Side-chain swaps in a minibinder against a Microbacterium nucleoside deaminase

The target is a nucleoside deaminase from Microbacterium, possibly a single domain of it. The site consists mainly of its N-terminal helix and a neighboring strand, where nonpolar side chains lie among charged ones.

Target sequence: MNDAELSALTISRARENVRNGGKPFACLIVKDGEIIVEAVNHVSQEGDPTAHAEIRAIRAAAEKGISDLTGFDMFVTAYPCPMCLGAVYYAQPDRLVYAVTREEEGEHYEDGNRLMSLATFYDEYAKPVEERALPSEQIPVDDSTSPFREWTAAHES

Starting minibinder, 81 residues: NLLNEKLEKLKEKHPDKYEELKALKENDLVEFFDELDDFMDEYFDELKEIFEEYAKFDSISDLRAFFASDYDAFEAFLAIF

Folding the sequences together gives this model.
Amino acid sequence: MNDAELSALTISRARENVRNGGKPFACLIVKDGEIIVEAVNHVSQEGDPTAHAEIRAIRAAAEKGISDLTGFDMFVTAYPCPMCLGAVYYAQPDRLVYAVTREEEGEHYEDGNRLMSLATFYDEYAKPVEERALPSEQIPVDDSTSPFREWTAAHES
Amino acid sequence: NLLNEKLEKLKEKHPDKYEELKALKENDLVEFFDELDDFMDEYFDELKEIFEEYAKFDSISDLRAFFASDYDAFEAFLAIF
């Protein structure tokens, strides 16, 4: 399948998910035009706020023994939220292809919570920790760096 | 070959659906994939018979899984439109 067909399929799968009571998002993991993984958003179906289409697709690829997406393309309904964009970076696909911009999505769809909205979540993440809507506190403890030092010691050549 | 002959007969049995899907593939890819799923559901028994040499299918979900695992079979099916 070519890029236009794959992109259109993400929209078709997102529409099907809406008919099934889910949120309007799909993700394909593709190699050389061949679909390897297909996933839709399951937040409503599973009651899991992290069950986004991109997260589910990356996990399904890992279940097939594909944890590094070098040589693969990711096709998504809409440009990812910050959570999913971070997950995509960890997975390292060759490219991310999206049908809908955040701005276009925001004209027709609202998804957010008391701490941030779809329209503002990247701006929220750019703030210093103390200025964010989420209250955050460091509580120092003795020897708090020991897990990181133990990891490094175990992996020194 | 035999697969292509069977697929051609499927197309000939459903000329109105064929013309509808062909036009959607050219003009509205999103709607094409939506209607393709309905076509597969409506004519599941015929598709099951056409692909019976490749796998057993008890449901539309099995047929979708088969097409996801055998790209050449999926491409042959798409090519009739």
């Amino acid at each position: 399948m070519n890029d236009a067909e794959l992109s259109a399929l993400t929209i078709s799968r997102a529409r099907e998910n809406v008919r099934n009571g889910g949120k309007p998002f799909a993700c394909l993991i593709v190699k050389d035009g061949e679909i390897i993984v297909e996933a839709v958003n399951h937040v409503s179906q599973e009651g899991d706020p992290t069950a986004h289409a991109e997260i589910r697709a990356i996990r399904a690829a890992a279940e097939k023994g594909i944890s590094d997406l070098t040589g693969f393309d990711m096709f998504v309904t809409a440009y990812p939220c910050p959570m999913c964009l971070g997950a995509v970076y960890y997975a390292q696909p060759d490219r991310l292809v999206y049908a809908v911009t955040r701005e276009e999505e925001g004209e027709h769809y609202e998804d957010g919570n008391r701490l941030m909205s779809l329209a503002t979540f990247y701006d929220e993440y750019a703030k210093p920790v103390e200025e964010r809507a989420l209250p955050s506190e460091q509580i120092p403890v003795d020897d708090s760096t020991s897990p990181f030092r133990e990891w490094t010691a175990a992996h020194e050549s | 070959n035999l697969l292509n002959e069977k697929l051609e007969k499927l197309k000939e049995k459903h000329p109105d659906k064929y013309e509808e899907l062909k036009a959607l593939k050219e003009n509205d890819l999103v709607e094409f994939f939506d209607e393709l799923d309905d076509f597969m559901d409506e004519y599941f028994d015929e598709l099951k018979e056409i692909f019976e040499e490749y796998a057993k299918f008890d449901s539309i979900s099995d047929l979708r899984a088969f097409f996801a695992s055998d790209y050449d079979a999926f491409e042959a099916f798409l090519a009739i439109f």

All structures and binding outcomes are predictions of the interface and its quality, with no experimental support.

Target residues are always labelled as such, and all others belong to the binder. Each mutant is made from the parent sequence, meaning the best design at that point, and is compared with it.

1. The short version for Leu29→Val with Tyr71→Ala: far worse predicted binding. In the parent sequence, Leu29 in helix 3 rests against target Ala4, Glu5 and Ala8, while Tyr71 in helix 5 touches target Glu34 and hydrogen-bonds to the backbone of target Met1. The mutant has no reliable placement on the target, perhaps because the smaller side chains leave gaps.

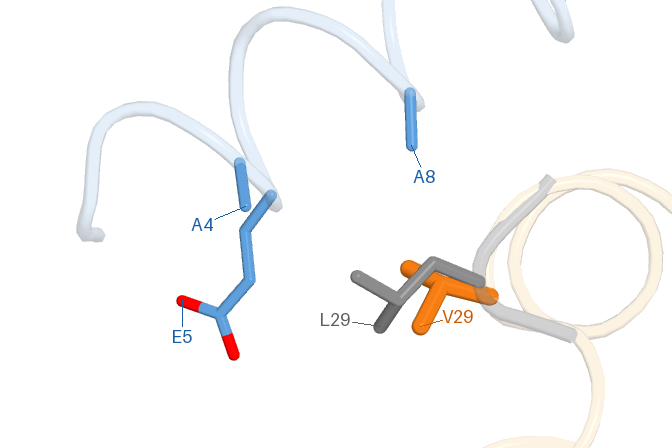
Leu29→Val beside target Ala4, Glu5 and Ala8, with the old side chain gray, the new one orange and target residues blue. Here and below, any dashes link polar atoms that lie close in one sampled model; the text counts only contacts that most of the models share.

2. Given Phe33→Asn and Asp34→Trp, the mutant is expected to fall far short of the parent sequence in binding. On helix 3, Phe33 covers target Met1, Glu5, Ala8 and Leu9, and Asp34 hydrogen-bonds to target Ser12 and forms a salt bridge with target Arg15. The new contacts are uncertain, and losing either the ring or the charge could be responsible.

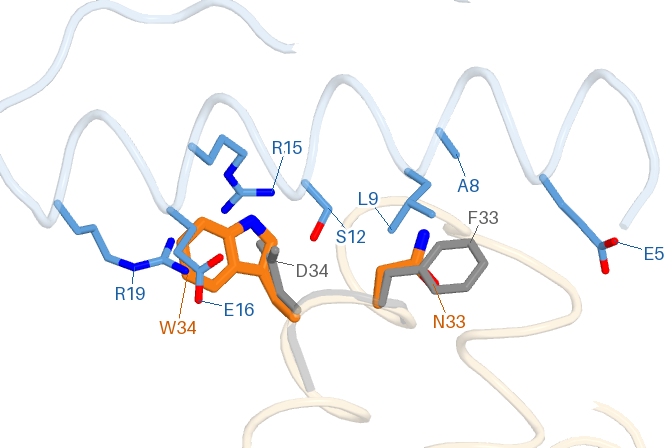
Phe33→Asn and Asp34→Trp with target Glu5, Ala8, Leu9, Ser12, Arg15, Glu16 and Arg19.

3. Judged against the parent sequence, Leu29→Phe confers greatly diminished predicted binding. This swap alone leaves no dependable model of the complex. Phenylalanine is also hydrophobic, so the surface at target Ala4, Glu5 and Ala8 appears to select for size and shape.

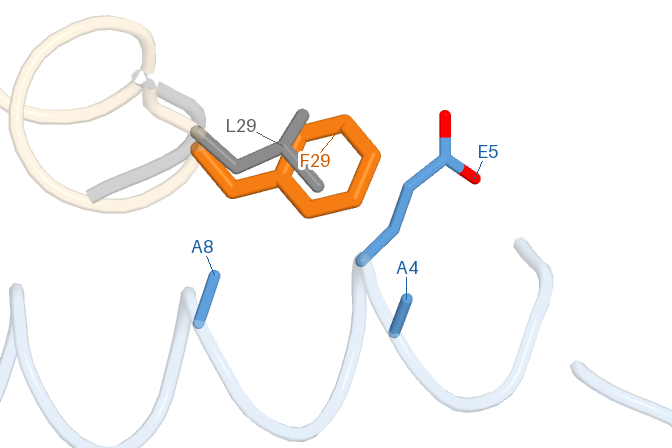
Leu29→Phe with target Ala4, Glu5 and Ala8.

4. For Asp34→Ala with Arg64→Phe, the prediction is much worse binding. Alanine cannot keep the polar bonds to target Ser12 and Arg15. Arg64 in helix 4 pairs with target Glu16 but lies near the like-charged target Arg13. The mutant docks unconvincingly, suggesting that any relief of repulsion fails to repay the lost bonds.

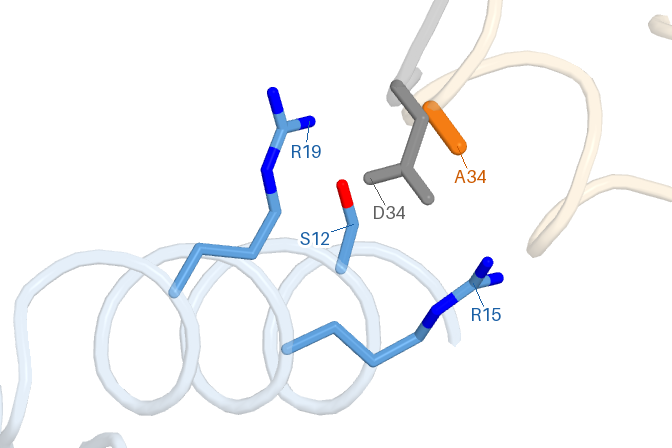
Asp34→Ala with target Ser12, Arg15 and Arg19.

5. With Phe33→Asp and Asp34→Ile, the mutant is expected to bind far less well than the parent sequence. No clear bound arrangement emerges. The swaps plausibly invert the chemistry required, putting an acid by target Glu5 and Leu9 and a hydrocarbon by target Ser12 and Arg15.

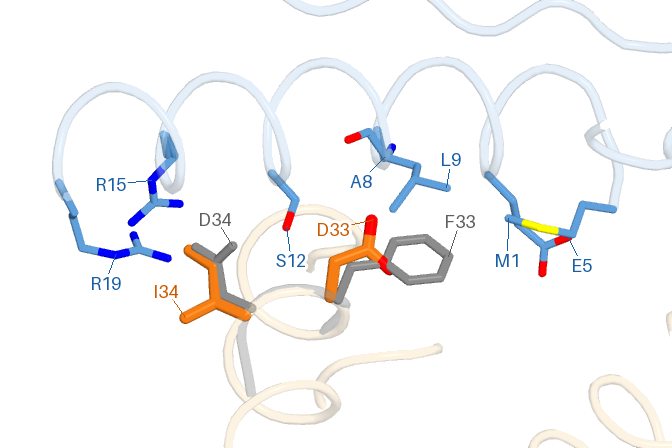
Phe33→Asp and Asp34→Ile with target Met1, Glu5, Ala8, Leu9, Ser12, Arg15 and Arg19.

6. Relative to the parent sequence, Val30→Tyr with Asp34→His sharply reduces predicted binding. Val30 in helix 3 fits against target Ala8, Ile11 and Arg15. Tyrosine may crowd that spot, and histidine lacks the negative charge that pairs with target Arg15, but the modelled complex is too uncertain to confirm either cause.

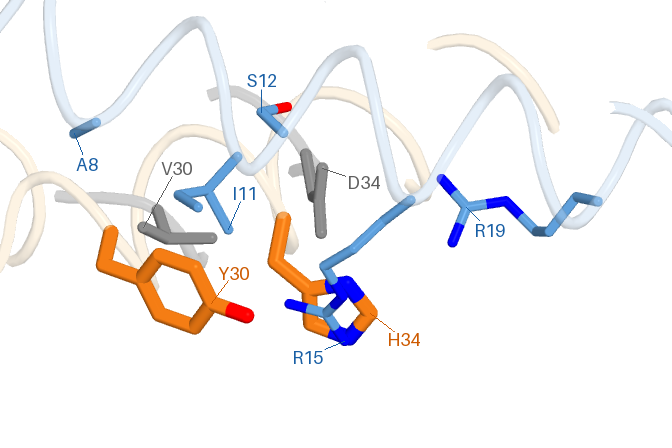
Val30→Tyr and Asp34→His with target Ala8, Ile11, Ser12, Arg15 and Arg19.

7. The short version for Leu29→Val with Val30→Leu: binding is predicted to be much weaker. The original residues both touch target Ala8, and exchanging them leaves the binder without a reliable position. Composition is unchanged, so where the hydrophobic bulk sits seems to matter.

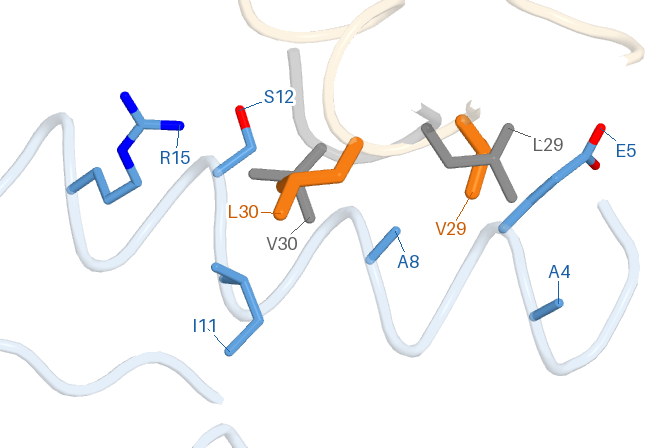
Leu29→Val and Val30→Leu with target Ala4, Glu5, Ala8, Ile11, Ser12 and Arg15.

8. Given Leu29→His, the mutant is expected to trail the parent sequence in binding by a wide margin. Its contacts cannot be assigned. A flat, polar ring is probably a poor substitute for leucine against the methyl groups of target Ala4 and Ala8.

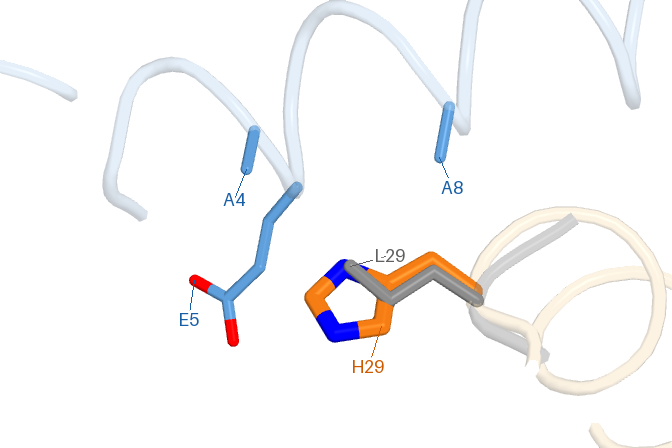
Leu29→His with target Ala4, Glu5 and Ala8.

9. Judged against the parent sequence, Glu31→Tyr confers diminished predicted binding. Glu31 in helix 3 forms a salt bridge with target Arg15, which neutral tyrosine cannot reproduce, and the docking becomes uncertain. The drop is smaller than the preceding ones, consistent with a supporting role for this charge pair.

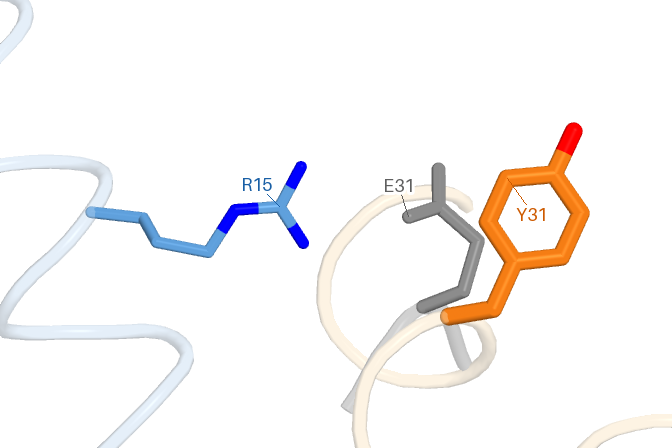
Glu31→Tyr with target Arg15.

10. For Asp37→Asn with Asp41→Lys, the prediction is better binding. On helix 3, Asp37 pairs with target Arg13 but sits near the like-charged target Glu16, and Asp41 has no persistent partner. In the mutant, Asn37 hydrogen-bonds to target Glu16, Lys41 forms a salt bridge with it, and Arg64 gains contact with target Arg13. Better charge matching around target Glu16 is a plausible cause, though neither swap is tested alone. Both enter the parent sequence.

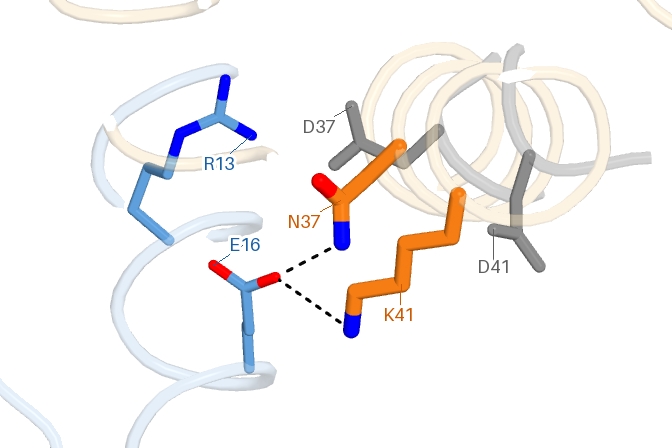
Asp37→Asn and Asp41→Lys with target Arg13 and Glu16.

11. With Phe33→Ile, the mutant is expected to fall far below the new parent sequence in binding. No trustworthy placement remains. Isoleucine is nonpolar but shorter and branched, and it probably cannot span target Met1, Glu5, Ala8 and Leu9 as the ring does.

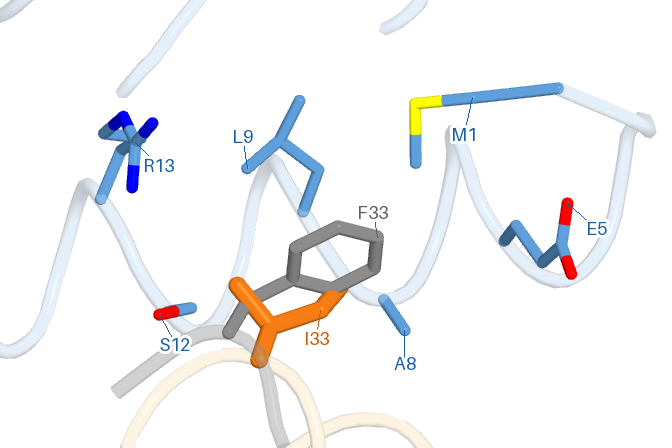
Phe33→Ile with target Met1, Glu5, Ala8, Leu9, Ser12 and Arg13.

12. Compared with the parent sequence, Asp34→Trp with Leu78→Met greatly weakens modelled binding. Tryptophan puts a bulky ring where aspartate bonds to target Ser12 and Arg15, while methionine replaces a helix 5 leucine that leans on target Met1. The first swap is chemically more drastic, but the interface is unresolved and their effects cannot be separated.

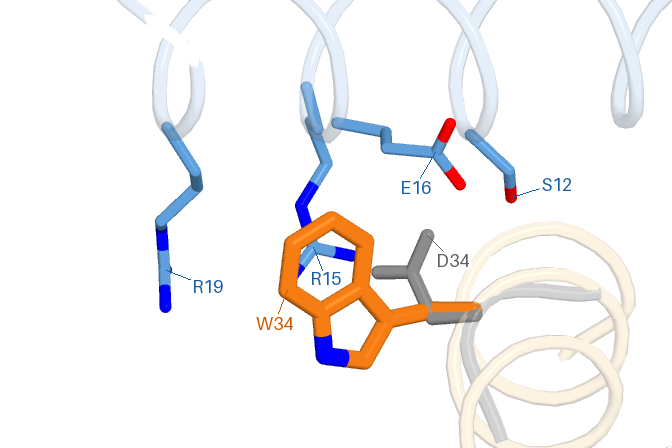
Asp34→Trp with target Ser12, Arg15, Glu16 and Arg19.

13. The short version for Asp34→Tyr with Phe74→Trp: far poorer expected binding. Phe74 in helix 5 only grazes target Met1 and Ile35 in the parent sequence, and neither new ring can be placed reliably. Losing the aspartate's bonds to target Ser12 and Arg15 may be enough, although the bulk of tryptophan could contribute.

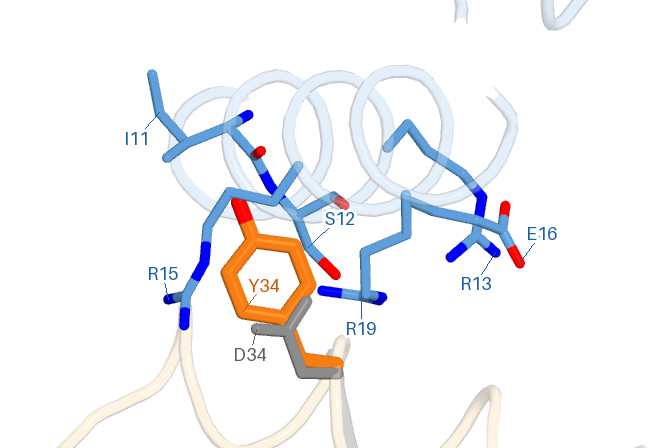
Asp34→Tyr with target Ile11, Ser12, Arg13, Arg15, Glu16 and Arg19.

14. Given Leu29→Phe, now alongside Asn37 and Lys41, the mutant is expected to bind far more weakly than the parent sequence. As in mutant 3, the complex is poorly defined. The polar contacts farther along helix 3 apparently cannot offset a misfit at target Ala4, Glu5 and Ala8.

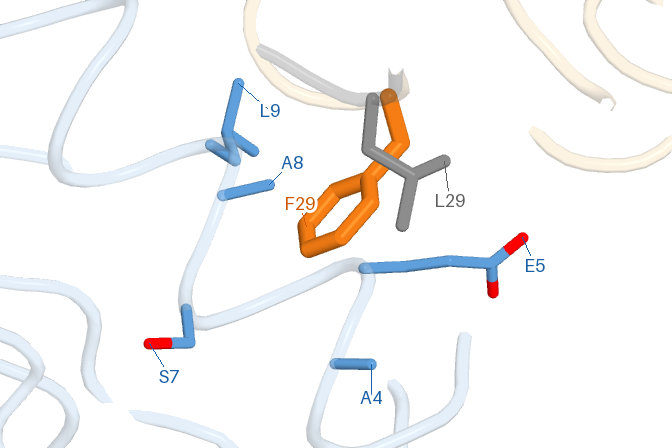
Leu29→Phe with target Ala4, Glu5, Ser7, Ala8 and Leu9.

15. Judged against the current parent sequence, Asp34→Ala with Arg64→Phe confers much lower predicted binding. Arg64 now lies against target Arg13 and forms salt bridges with target Glu16 and Glu38. Removing its charge and that of Asp34 again leaves no credible docking, suggesting that Lys41 cannot cover the combined loss.

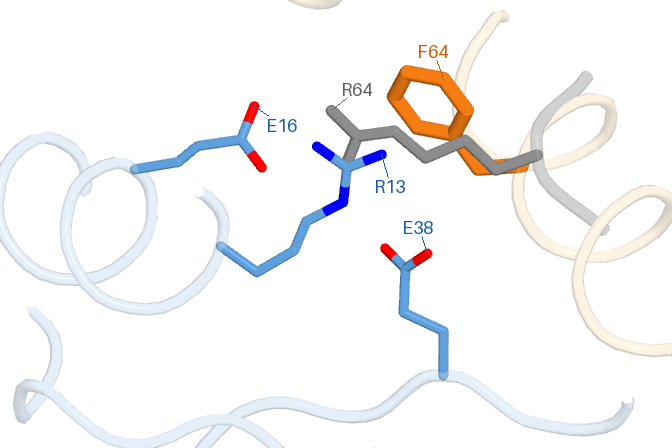
Arg64→Phe with target Arg13, Glu16 and Glu38.

16. For Phe74→Tyr with Ala79→Ser, the prediction is improved binding. Phe74 brushes target Met1 and Ile35, and Tyr74 meets target Leu9 and Ile35 just as lightly. Position 79, also in helix 5, has no lasting target contact before or after. Each swap adds a hydroxyl, but the contacts do not explain the gain. Both are carried forward.

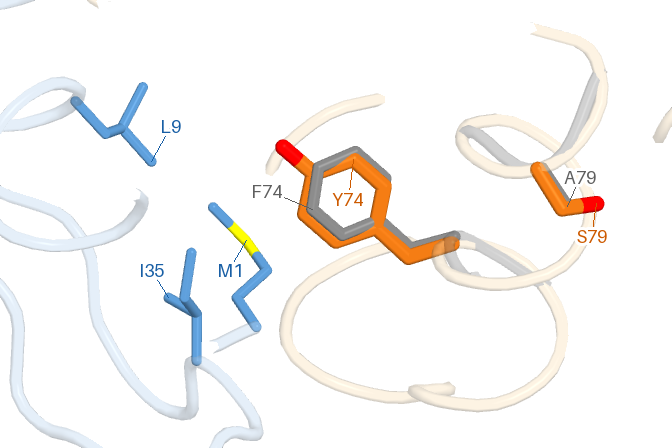
Phe74→Tyr and Ala79→Ser with target Met1, Leu9 and Ile35.

17. With Leu29→Met and Tyr71→Leu, the mutant is expected to fall far short of the parent sequence in binding. Flexible methionine may fit target Ala4, Glu5 and Ala8 less snugly, and leucine lacks the ring that rests on target Glu34. The bound geometry is uncertain, and either swap could be responsible.

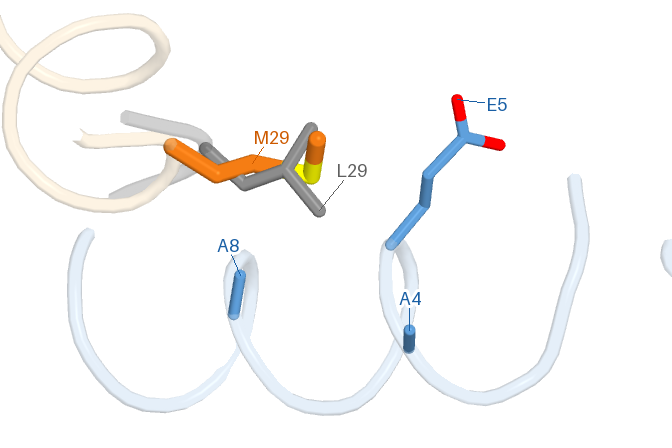
Leu29→Met with target Ala4, Glu5 and Ala8.

18. Relative to the parent sequence, Leu29→Tyr with Leu78→Glu severely reduces computed binding. No dependable interface results. Tyrosine may share phenylalanine's apparent misfit near target Ala4 and Ala8, while glutamate brings a charge to a nonpolar contact with target Met1.

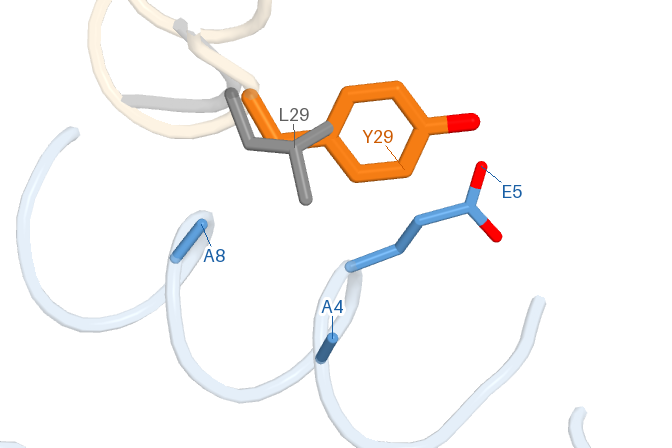
Leu29→Tyr with target Ala4, Glu5 and Ala8.

19. The short version for Met40→Glu: far better predicted binding. Neither side chain at this helix 3 position contacts the target consistently. Elsewhere, Arg64 gains packing against target Glu38 and Tyr71 against target Ile35, while Asp34 loses its packing against target Ser12 but remains hydrogen-bonded to it. The effect may be indirect, through a shift of the helices or longer-range electrostatics, but the contacts do not establish a cause. The swap is kept.

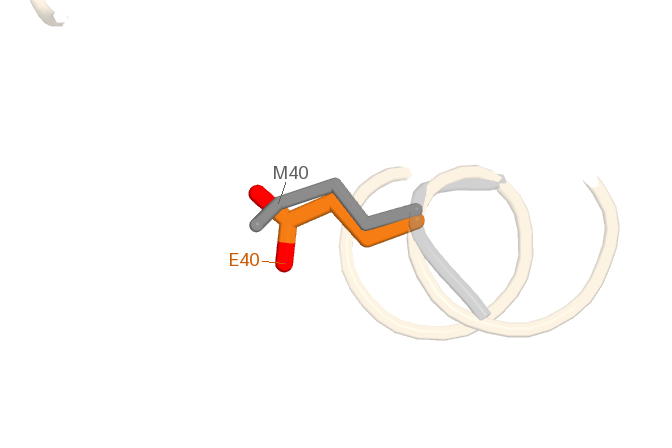
Met40→Glu, with no target residue near enough to draw.

The best design overall is mutant 19, which carries Asp37→Asn, Met40→Glu, Asp41→Lys, Phe74→Tyr and Ala79→Ser. It is predicted to bind far better than the starting design, and its interface is modelled with confidence.

Final sequence: NLLNEKLEKLKEKHPDKYEELKALKENDLVEFFDELNDFEKEYFDELKEIFEEYAKFDSISDLRAFFASDYDAYEAFLSIF

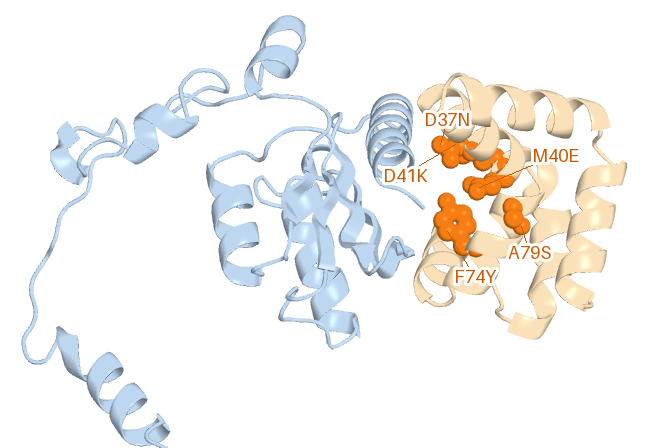
The whole final complex, with the target pale blue, the binder pale orange and side chains that differ from the start as orange spheres.

The predictions favor a binder whose helix 3 fits closely along the target's N-terminal helix. Its nonpolar contribution comes from Leu29 against target Ala4 and Ala8, compact Val30 against target Ile11, and aromatic Phe33 across target Met1, Ala8 and Leu9. Single swaps support Leu29 and Phe33 directly, whereas Val30 is changed only in pairs.

The favored polar residues follow the target's local charge. The acids Glu31 and Asp34 face target Arg15, with Asp34 also bonding to target Ser12, and the bases Lys41 and Arg64 face target Glu16. Between them lies neutral Asn37, which in the final model hydrogen-bonds to target Ser12 and Arg13. On helix 5, Tyr71 rests on target Glu34 and Ile35 and bonds to the backbone of target Met1 and Gly33, while nonpolar Leu78 touches target Met1. Of these positions, only 31 is tested alone. The predictions also favor Glu40, and Tyr74 together with Ser79, despite little or no direct contact.

The predictions argue against rings at position 29, isoleucine in place of Phe33, and removal of the acids facing target Arg15. They also disfavor the paired swaps that replace Val30, Arg64, Tyr71 or Leu78. At the central nonpolar contacts, preserving hydrophobicity without preserving shape appears insufficient.